Shaping a minibinder against a Sel1 repeat protein

The target is a Sel1 repeat family protein from Thauera, possibly a single domain of it. Its site is mostly helical, with hydrophobic patches bordered by charged residues. All structures and effects on binding described here are inferred by computation, not observed.

Target sequence: MALQARFKLEDDDLDCVRAADEGDIEAQCDLGLLLLSHGMETEACGWFQKAARHFHPEAMQWLGRCMISGWGTAPDREAGITWLRRAAARGHATAGHMVAWIDTHPGPAPEGAELEAVLDGIEQKVILGALRETAE

Starting binder, 87 residues: FYEMIQVLLDMADKEIDKAKHIIKTSKSEEERKQALEDYRLFLRIRYIIVVSAQSPAKLQKNVEFFKEVLRLVDQEAHKKFMKLYNS

Backbone model:
Amino acid sequence: MALQARFKLEDDDLDCVRAADEGDIEAQCDLGLLLLSHGMETEACGWFQKAARHFHPEAMQWLGRCMISGWGTAPDREAGITWLRRAAARGHATAGHMVAWIDTHPGPAPEGAELEAVLDGIEQKVILGALRETAE
Amino acid sequence: FYEMIQVLLDMADKEIDKAKHIIKTSKSEEERKQALEDYRLFLRIRYIIVVSAQSPAKLQKNVEFFKEVLRLVDQEAHKKFMKLYNS
Repeated sequence: MALQARFKLEDDDLDCVRAADEGDIEAQCDLGLLLLSHGMETEACGWFQKAARHFHPEAMQWLGRCMISGWGTAPDREAGITWLRRAAARGHATAGHMVAWIDTHPGPAPEGAELEAVLDGIEQKVILGALRETAE
Repeated sequence: FYEMIQVLLDMADKEIDKAKHIIKTSKSEEERKQALEDYRLFLRIRYIIVVSAQSPAKLQKNVEFFKEVLRLVDQEAHKKFMKLYNS
């Protein structure tokens, strides 16, 4: 595994890597997010896929976005949207907002960059909502 | 440009480190649970910073988001960011 060769993992990050290697589904999703936060999109997608096979809602949402954006593979918009729908069905709020936008958009599904921009906007809106809730 | 990204990265990494410390040391289950949510939230913010670092155009696209994040999270960093942005 080349993770440490690409960026320096701290000691407590290594505990997450070990748990993810041992099959801990929460750790697999968290490792994916940690890798994503350092721009390692292809590697992150692999870990999201592992957790999503076990129906982890956050991992399913991220896997859907990986496939729409083509991180590590050619873009597959339809497969990506399918994963977003599965995450929404599992109660993932952000995926629910994304699917709601897709389902109410007039005409054919928007193409690559336009879809990515809309999903990015929804993600940012959710983040700001969470921050405002704690700022009190 | 690069200075603005550094302000954002410093903010996100500080919040991530704070959250990791609370998760590791707090005896309150509620406090650890909140810190885990904060950890995941700031990892998501950090990704947006990394994407924005790819070009000045991408940073400009997300400037309003970053302004609000900083205003809510770290007023010192917000001041630094706005000074650089308005330069």

The starting binder docks mainly through its second and third helices, against the target's Leu33 to His38 stretch and the helix bearing Ile127 and Leu131. Each design changes the binder and is compared with the current lead, initially this starting sequence.

The first design changes lysine 83 to glycine, at a fourth-helix position with no steady target contact. Predicted binding is about the same. Glycine makes no contact either, though elsewhere binder Lys20 loses its salt bridge to target Glu10.

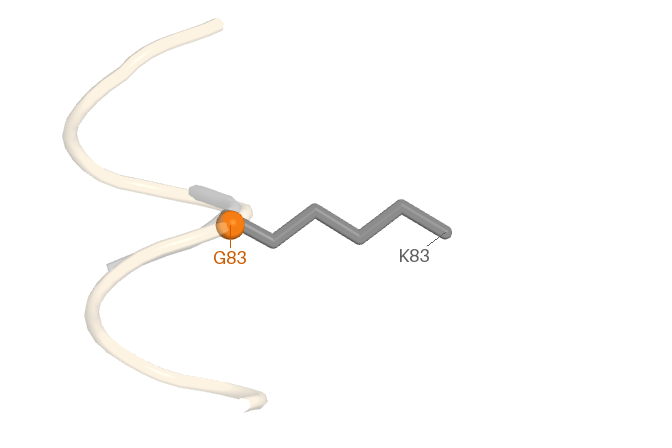
Lysine 83 to glycine, with no target residue near enough to draw; close-ups show old side chains in gray, new ones in orange and target residues in blue. These views use one predicted model apiece and draw its polar contacts as dashes; some don't hold up in repeat predictions, and the text doesn't count them.

Next comes glutamine 6 to glutamate, in the first helix, where the glutamine has no lasting target partner. The modelled interface holds level, and the new charge finds no partner.

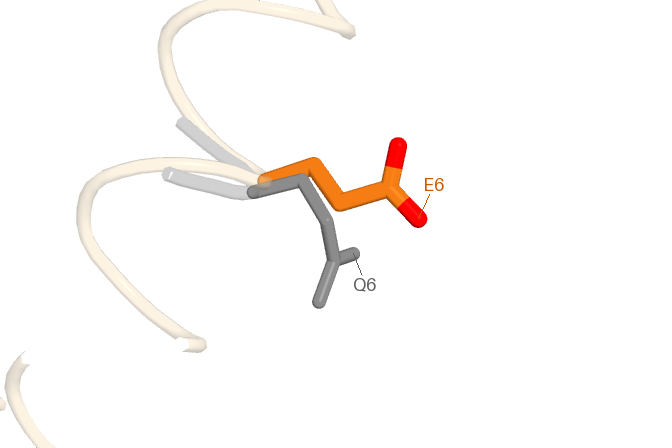
Glutamine 6 to glutamate, with no target residue within drawing range.

Lysine 20 to arginine alters a first-helix residue that forms salt bridges with target Glu10, Asp12 and Asp13. Expected affinity is essentially unchanged. Arginine rests against Glu10 and pairs with Asp13, so either positive side chain seems to suit this acidic patch.

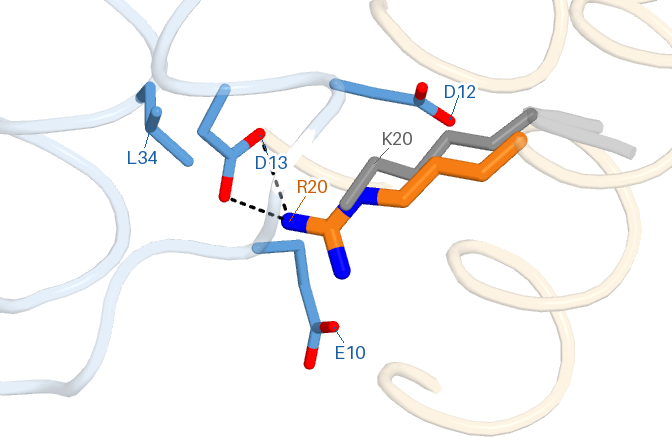
Lysine 20 to arginine beside target Glu10, Asp12 and Asp13.

Leucine 9 to phenylalanine, in the first helix, comes with lysine 79 to arginine, in the fourth. Neither original residue engages the target steadily. There is no predicted gain or loss, and both replacements stay out of contact.

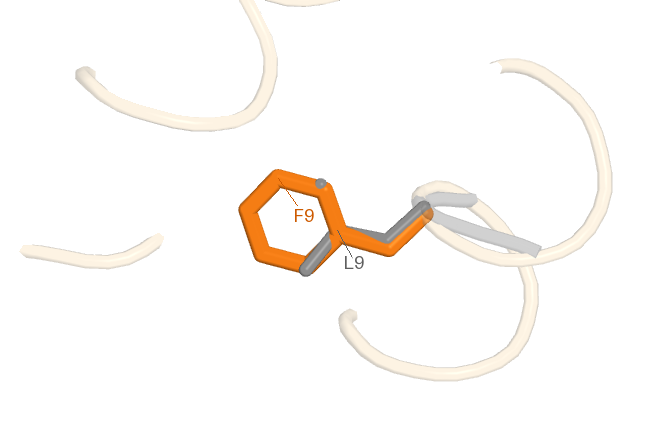
Leucine 9 to phenylalanine, with no target residue nearby to show.

Another design combines lysine 20 to phenylalanine with arginine 40 to valine. The lysine faces the acidic patch, while the arginine, in the second helix, pairs with target Glu26 and Asp30 and lies against Leu33. The combination is predicted to weaken binding. Phenylalanine touches target Asp12 and valine keeps Leu33, but the salt bridges at both positions disappear. Lost charge pairing is the likely cost, though the two changes cannot be separated.

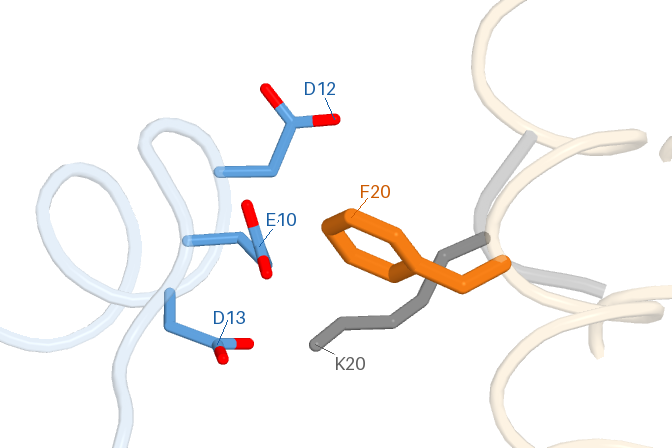
Lysine 20 to phenylalanine near target Glu10, Asp12 and Asp13.

Arginine 46 to threonine is paired with glutamate 68 to arginine. The second-helix arginine hydrogen-bonds to target His38 and the Ser37 backbone; the third-helix glutamate touches target Leu128 and pairs with Arg132. Predicted stability hardly moves. Threonine still meets Ser37 and the new arginine meets Leu128, suggesting that the lost polar links are dispensable.

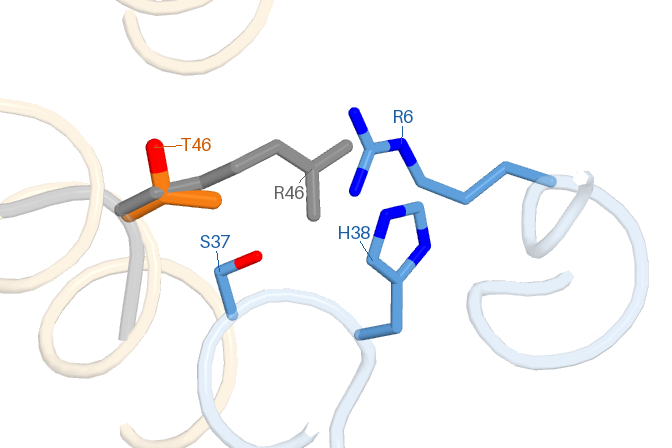
Arginine 46 to threonine with target Arg6, Ser37 and His38.

Tyrosine 47 to arginine replaces a second-helix ring that sits against target Leu36, Glu41 and Trp71 and hydrogen-bonds to Glu41. The modelled interface improves, and this becomes the current lead. Arginine keeps Leu36 and Trp71, reaches target Trp62, and forms salt bridges with Asp120 and Glu123. Its long chain and charged tip plausibly suit this aromatic and acidic surface, despite target Arg65 nearby.

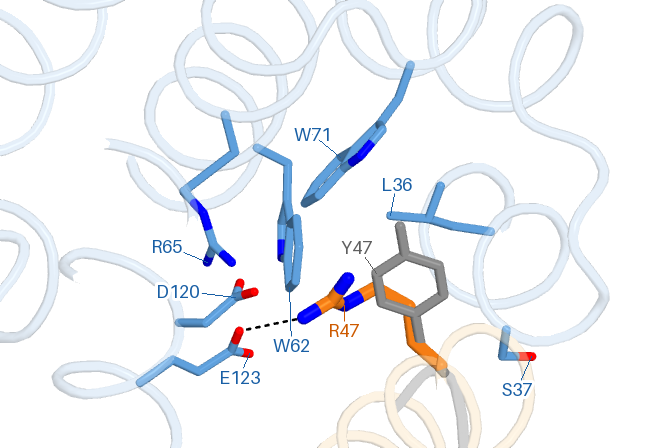
Tyrosine 47 to arginine among target Leu36, Trp62, Arg65, Trp71, Asp120 and Glu123.

With binder Arg47 carried forward, leucine 9 to phenylalanine is tried alone, the leucine still lacking steady contact. Expected affinity stays put, and the ring likewise finds no stable hold.

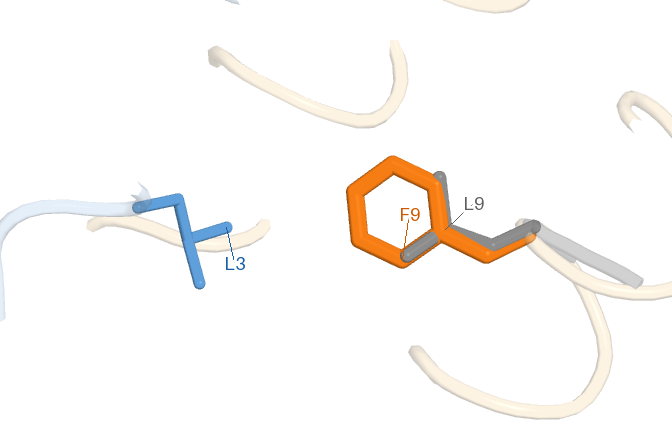
Leucine 9 to phenylalanine near target Leu3.

Lysine 20 to arginine also returns, the lysine still paired with target Glu10, Asp12 and Asp13. The prediction is a draw. Arginine again touches Glu10 and bridges to Asp13, conserving the charge match.

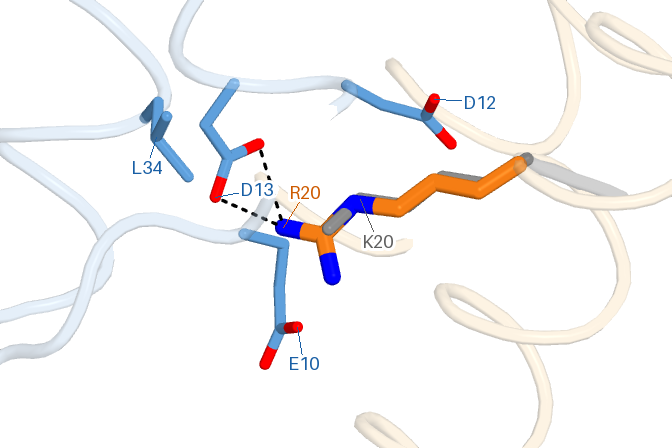
Lysine 20 to arginine facing target Glu10, Asp12 and Asp13.

Valine 50 to serine changes a second-helix residue that only grazes target Ser37, His38 and Gly39. Modelled binding is much as before. Serine hydrogen-bonds to the Ser37 backbone, perhaps merely replacing a bond to water.

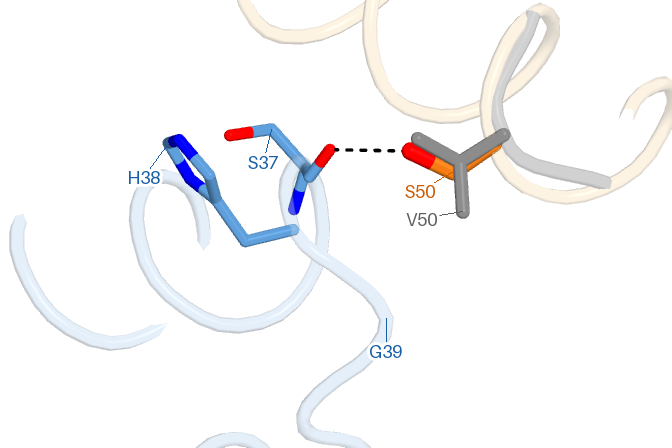
Valine 50 to serine by target Ser37, His38 and Gly39.

Leucine 9 to phenylalanine now accompanies phenylalanine 65 to leucine. Position 9 has no steady partner, whereas the third-helix ring covers target Gln124, Ile127 and Leu128. No appreciable shift in affinity is expected. Binder Phe9 stays unengaged and Leu65 keeps Gln124 and Leu128, so a smaller hydrophobic residue apparently suffices at 65.

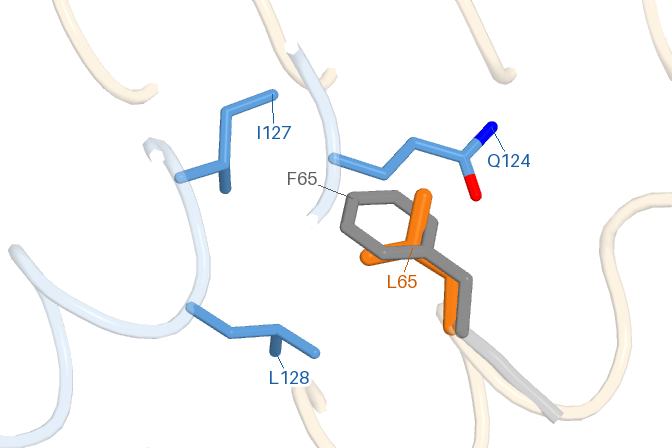
Phenylalanine 65 to leucine against target Gln124, Ile127 and Leu128.

Leucine 36 to valine, in the second helix, joins glutamate 68 to lysine. The leucine brushes target Asp30, and the glutamate contacts target Leu128 and Arg132. The complex is predicted to be about as stable. Valine loses touch and lysine keeps only Leu128, again suggesting that the Arg132 salt bridge is optional. Binder Arg47 meanwhile trades target Trp62 and Asp120 for Glu41.

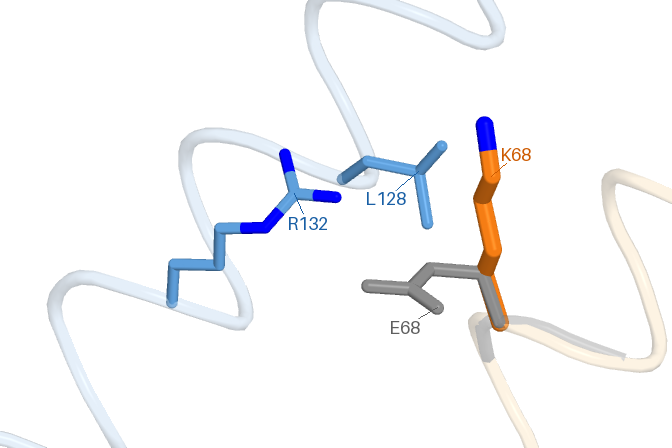
Glutamate 68 to lysine beside target Leu128 and Arg132.

Glutamine 6 to glutamate and lysine 83 to glycine are then made together, at positions without steady target contact. The pair is predicted to stabilize the complex, and both enter the current lead. Binder Glu6 now forms a salt bridge with target Arg6, while Gly83 stays clear. Binder Arg47 gains target Glu41 and moves off Trp62 and Arg65. The new charge pairing may help, but each change alone was neutral in the starting binder, so neither can take the credit.

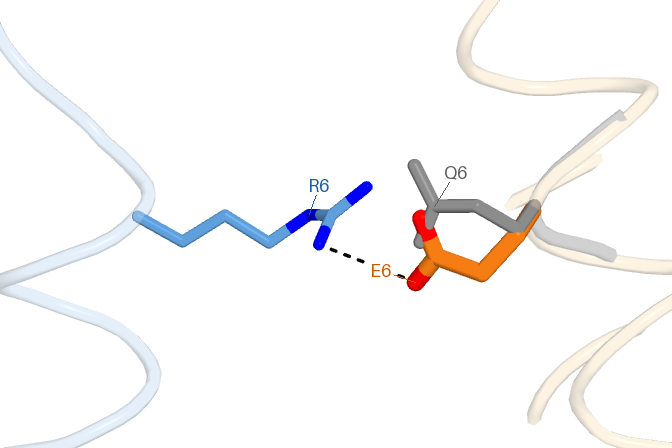
Glutamine 6 to glutamate with target Arg6.

Arginine 44 to tyrosine swaps a second-helix residue that lies along target Leu33, Trp62 and Ile127 and pairs with Glu123. This is expected to reduce affinity. Tyrosine retains Trp62 and Ile127 and hydrogen-bonds to Glu123, but gives up Leu33 and the salt bridge. A neutral, rigid ring probably cannot match arginine's reach and charge.

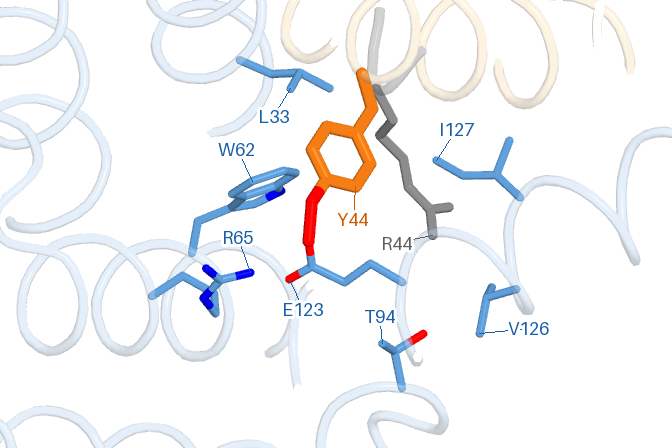
Arginine 44 to tyrosine amid target Leu33, Trp62, Glu123 and Ile127.

Tyrosine 39 to arginine comes with lysine 61 to asparagine. The second-helix tyrosine skims target Asp13 and Leu34, and the third-helix lysine pairs with target Asp120. Predicted binding stays level. Arginine bridges to Asp13 while asparagine loses contact, so the effects may cancel, or both may be small.

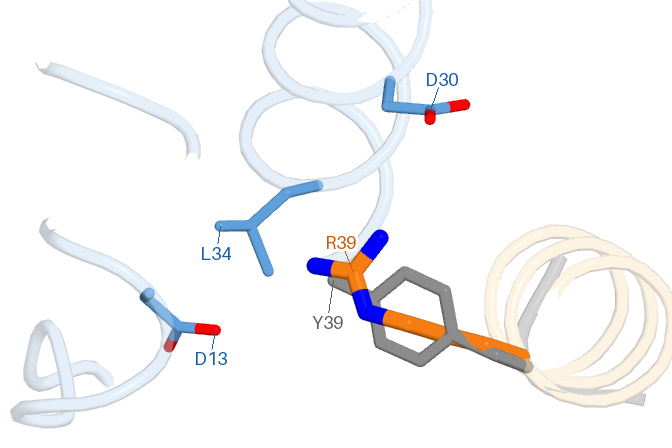
Tyrosine 39 to arginine near target Asp13, Asp30 and Leu34.

Aspartate 38 to methionine and leucine 41 to arginine both fall in the second helix. The aspartate just reaches target Thr134, and the leucine nestles against target Ile127, Ala130 and Leu131. The modelled interface neither improves nor deteriorates. Methionine makes no steady contact, while arginine keeps Ala130 and Leu131, its hydrocarbon stem perhaps standing in for leucine.

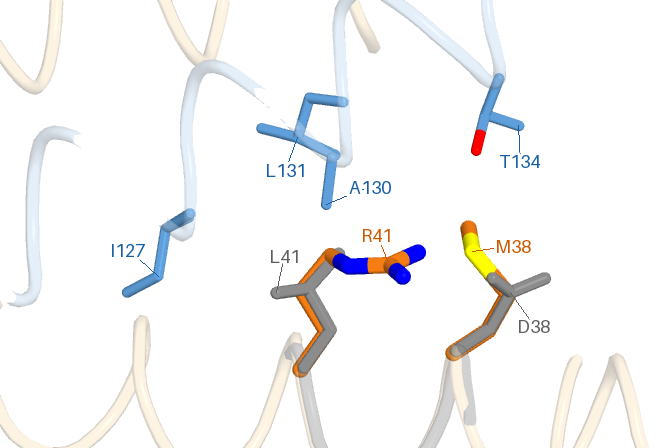
Leucine 41 to arginine and aspartate 38 to methionine with target Ile127, Ala130, Leu131 and Thr134.

Leucine 9 to phenylalanine is combined with arginine 47 to phenylalanine. The leucine now grazes target Arg6, while the arginine lies against target Leu36 and Trp71 and pairs with Glu41. The result is a predicted gain, and both changes are kept. Binder Phe9 settles onto target Leu3 and Arg6, and Phe47 against Leu36, Ser37, Trp62 and Trp71. Binder Arg46 also reaches the target's Arg6 backbone, and Val50 meets target Phe7. Broader packing is a plausible cause, but neither change is tested alone on this lead.

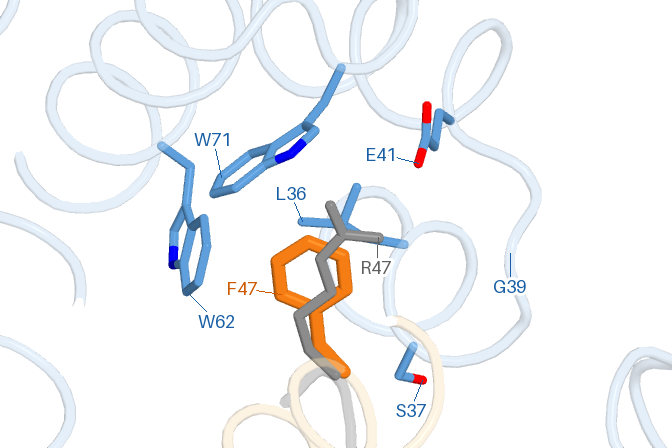
Arginine 47 to phenylalanine among target Leu36, Ser37, Glu41, Trp62 and Trp71.

That design is the best overall, with a confidently modelled interface and a large predicted gain over the start. It carries Glu6, Phe9, Phe47 and Gly83.

Final sequence: FYEMIEVLFDMADKEIDKAKHIIKTSKSEEERKQALEDYRLFLRIRFIIVVSAQSPAKLQKNVEFFKEVLRLVDQEAHKKFMGLYNS

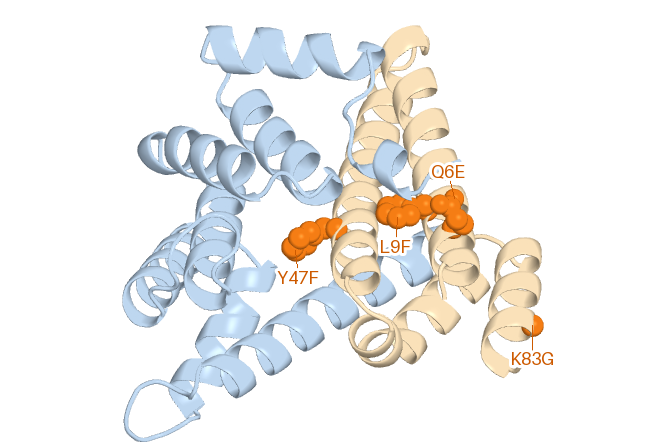
The final complex, target pale blue and binder pale orange, with side chains that differ from the start as orange spheres.

The predictions favor a hydrophobic core framed by matched charges. Binder Leu41, Phe42, Ile45, Phe65, Val69, Leu72 and Val73 cover the target's Ile127 to Leu131 face, and binder Leu43 covers target Leu33 and Leu34. Most of these are untested, though 65 tolerates leucine and 41 arginine in paired changes. Position 47 suits a large side chain that reaches the target's tryptophans. Arginine outperforms tyrosine there, and the best design uses phenylalanine, so charge appears optional. That design also engages target Leu3 and Arg6, through binder Phe9 and an acidic residue at 6.

The predictions also favor arginine at 44 for target Glu123, lysine or arginine at 20 for the acidic patch, and arginine at 40 for target Glu26 and Asp30. They argue against tyrosine at 44 and against making 20 and 40 hydrophobic together, while the polar contacts at 46, 50 and 68 seem to matter little.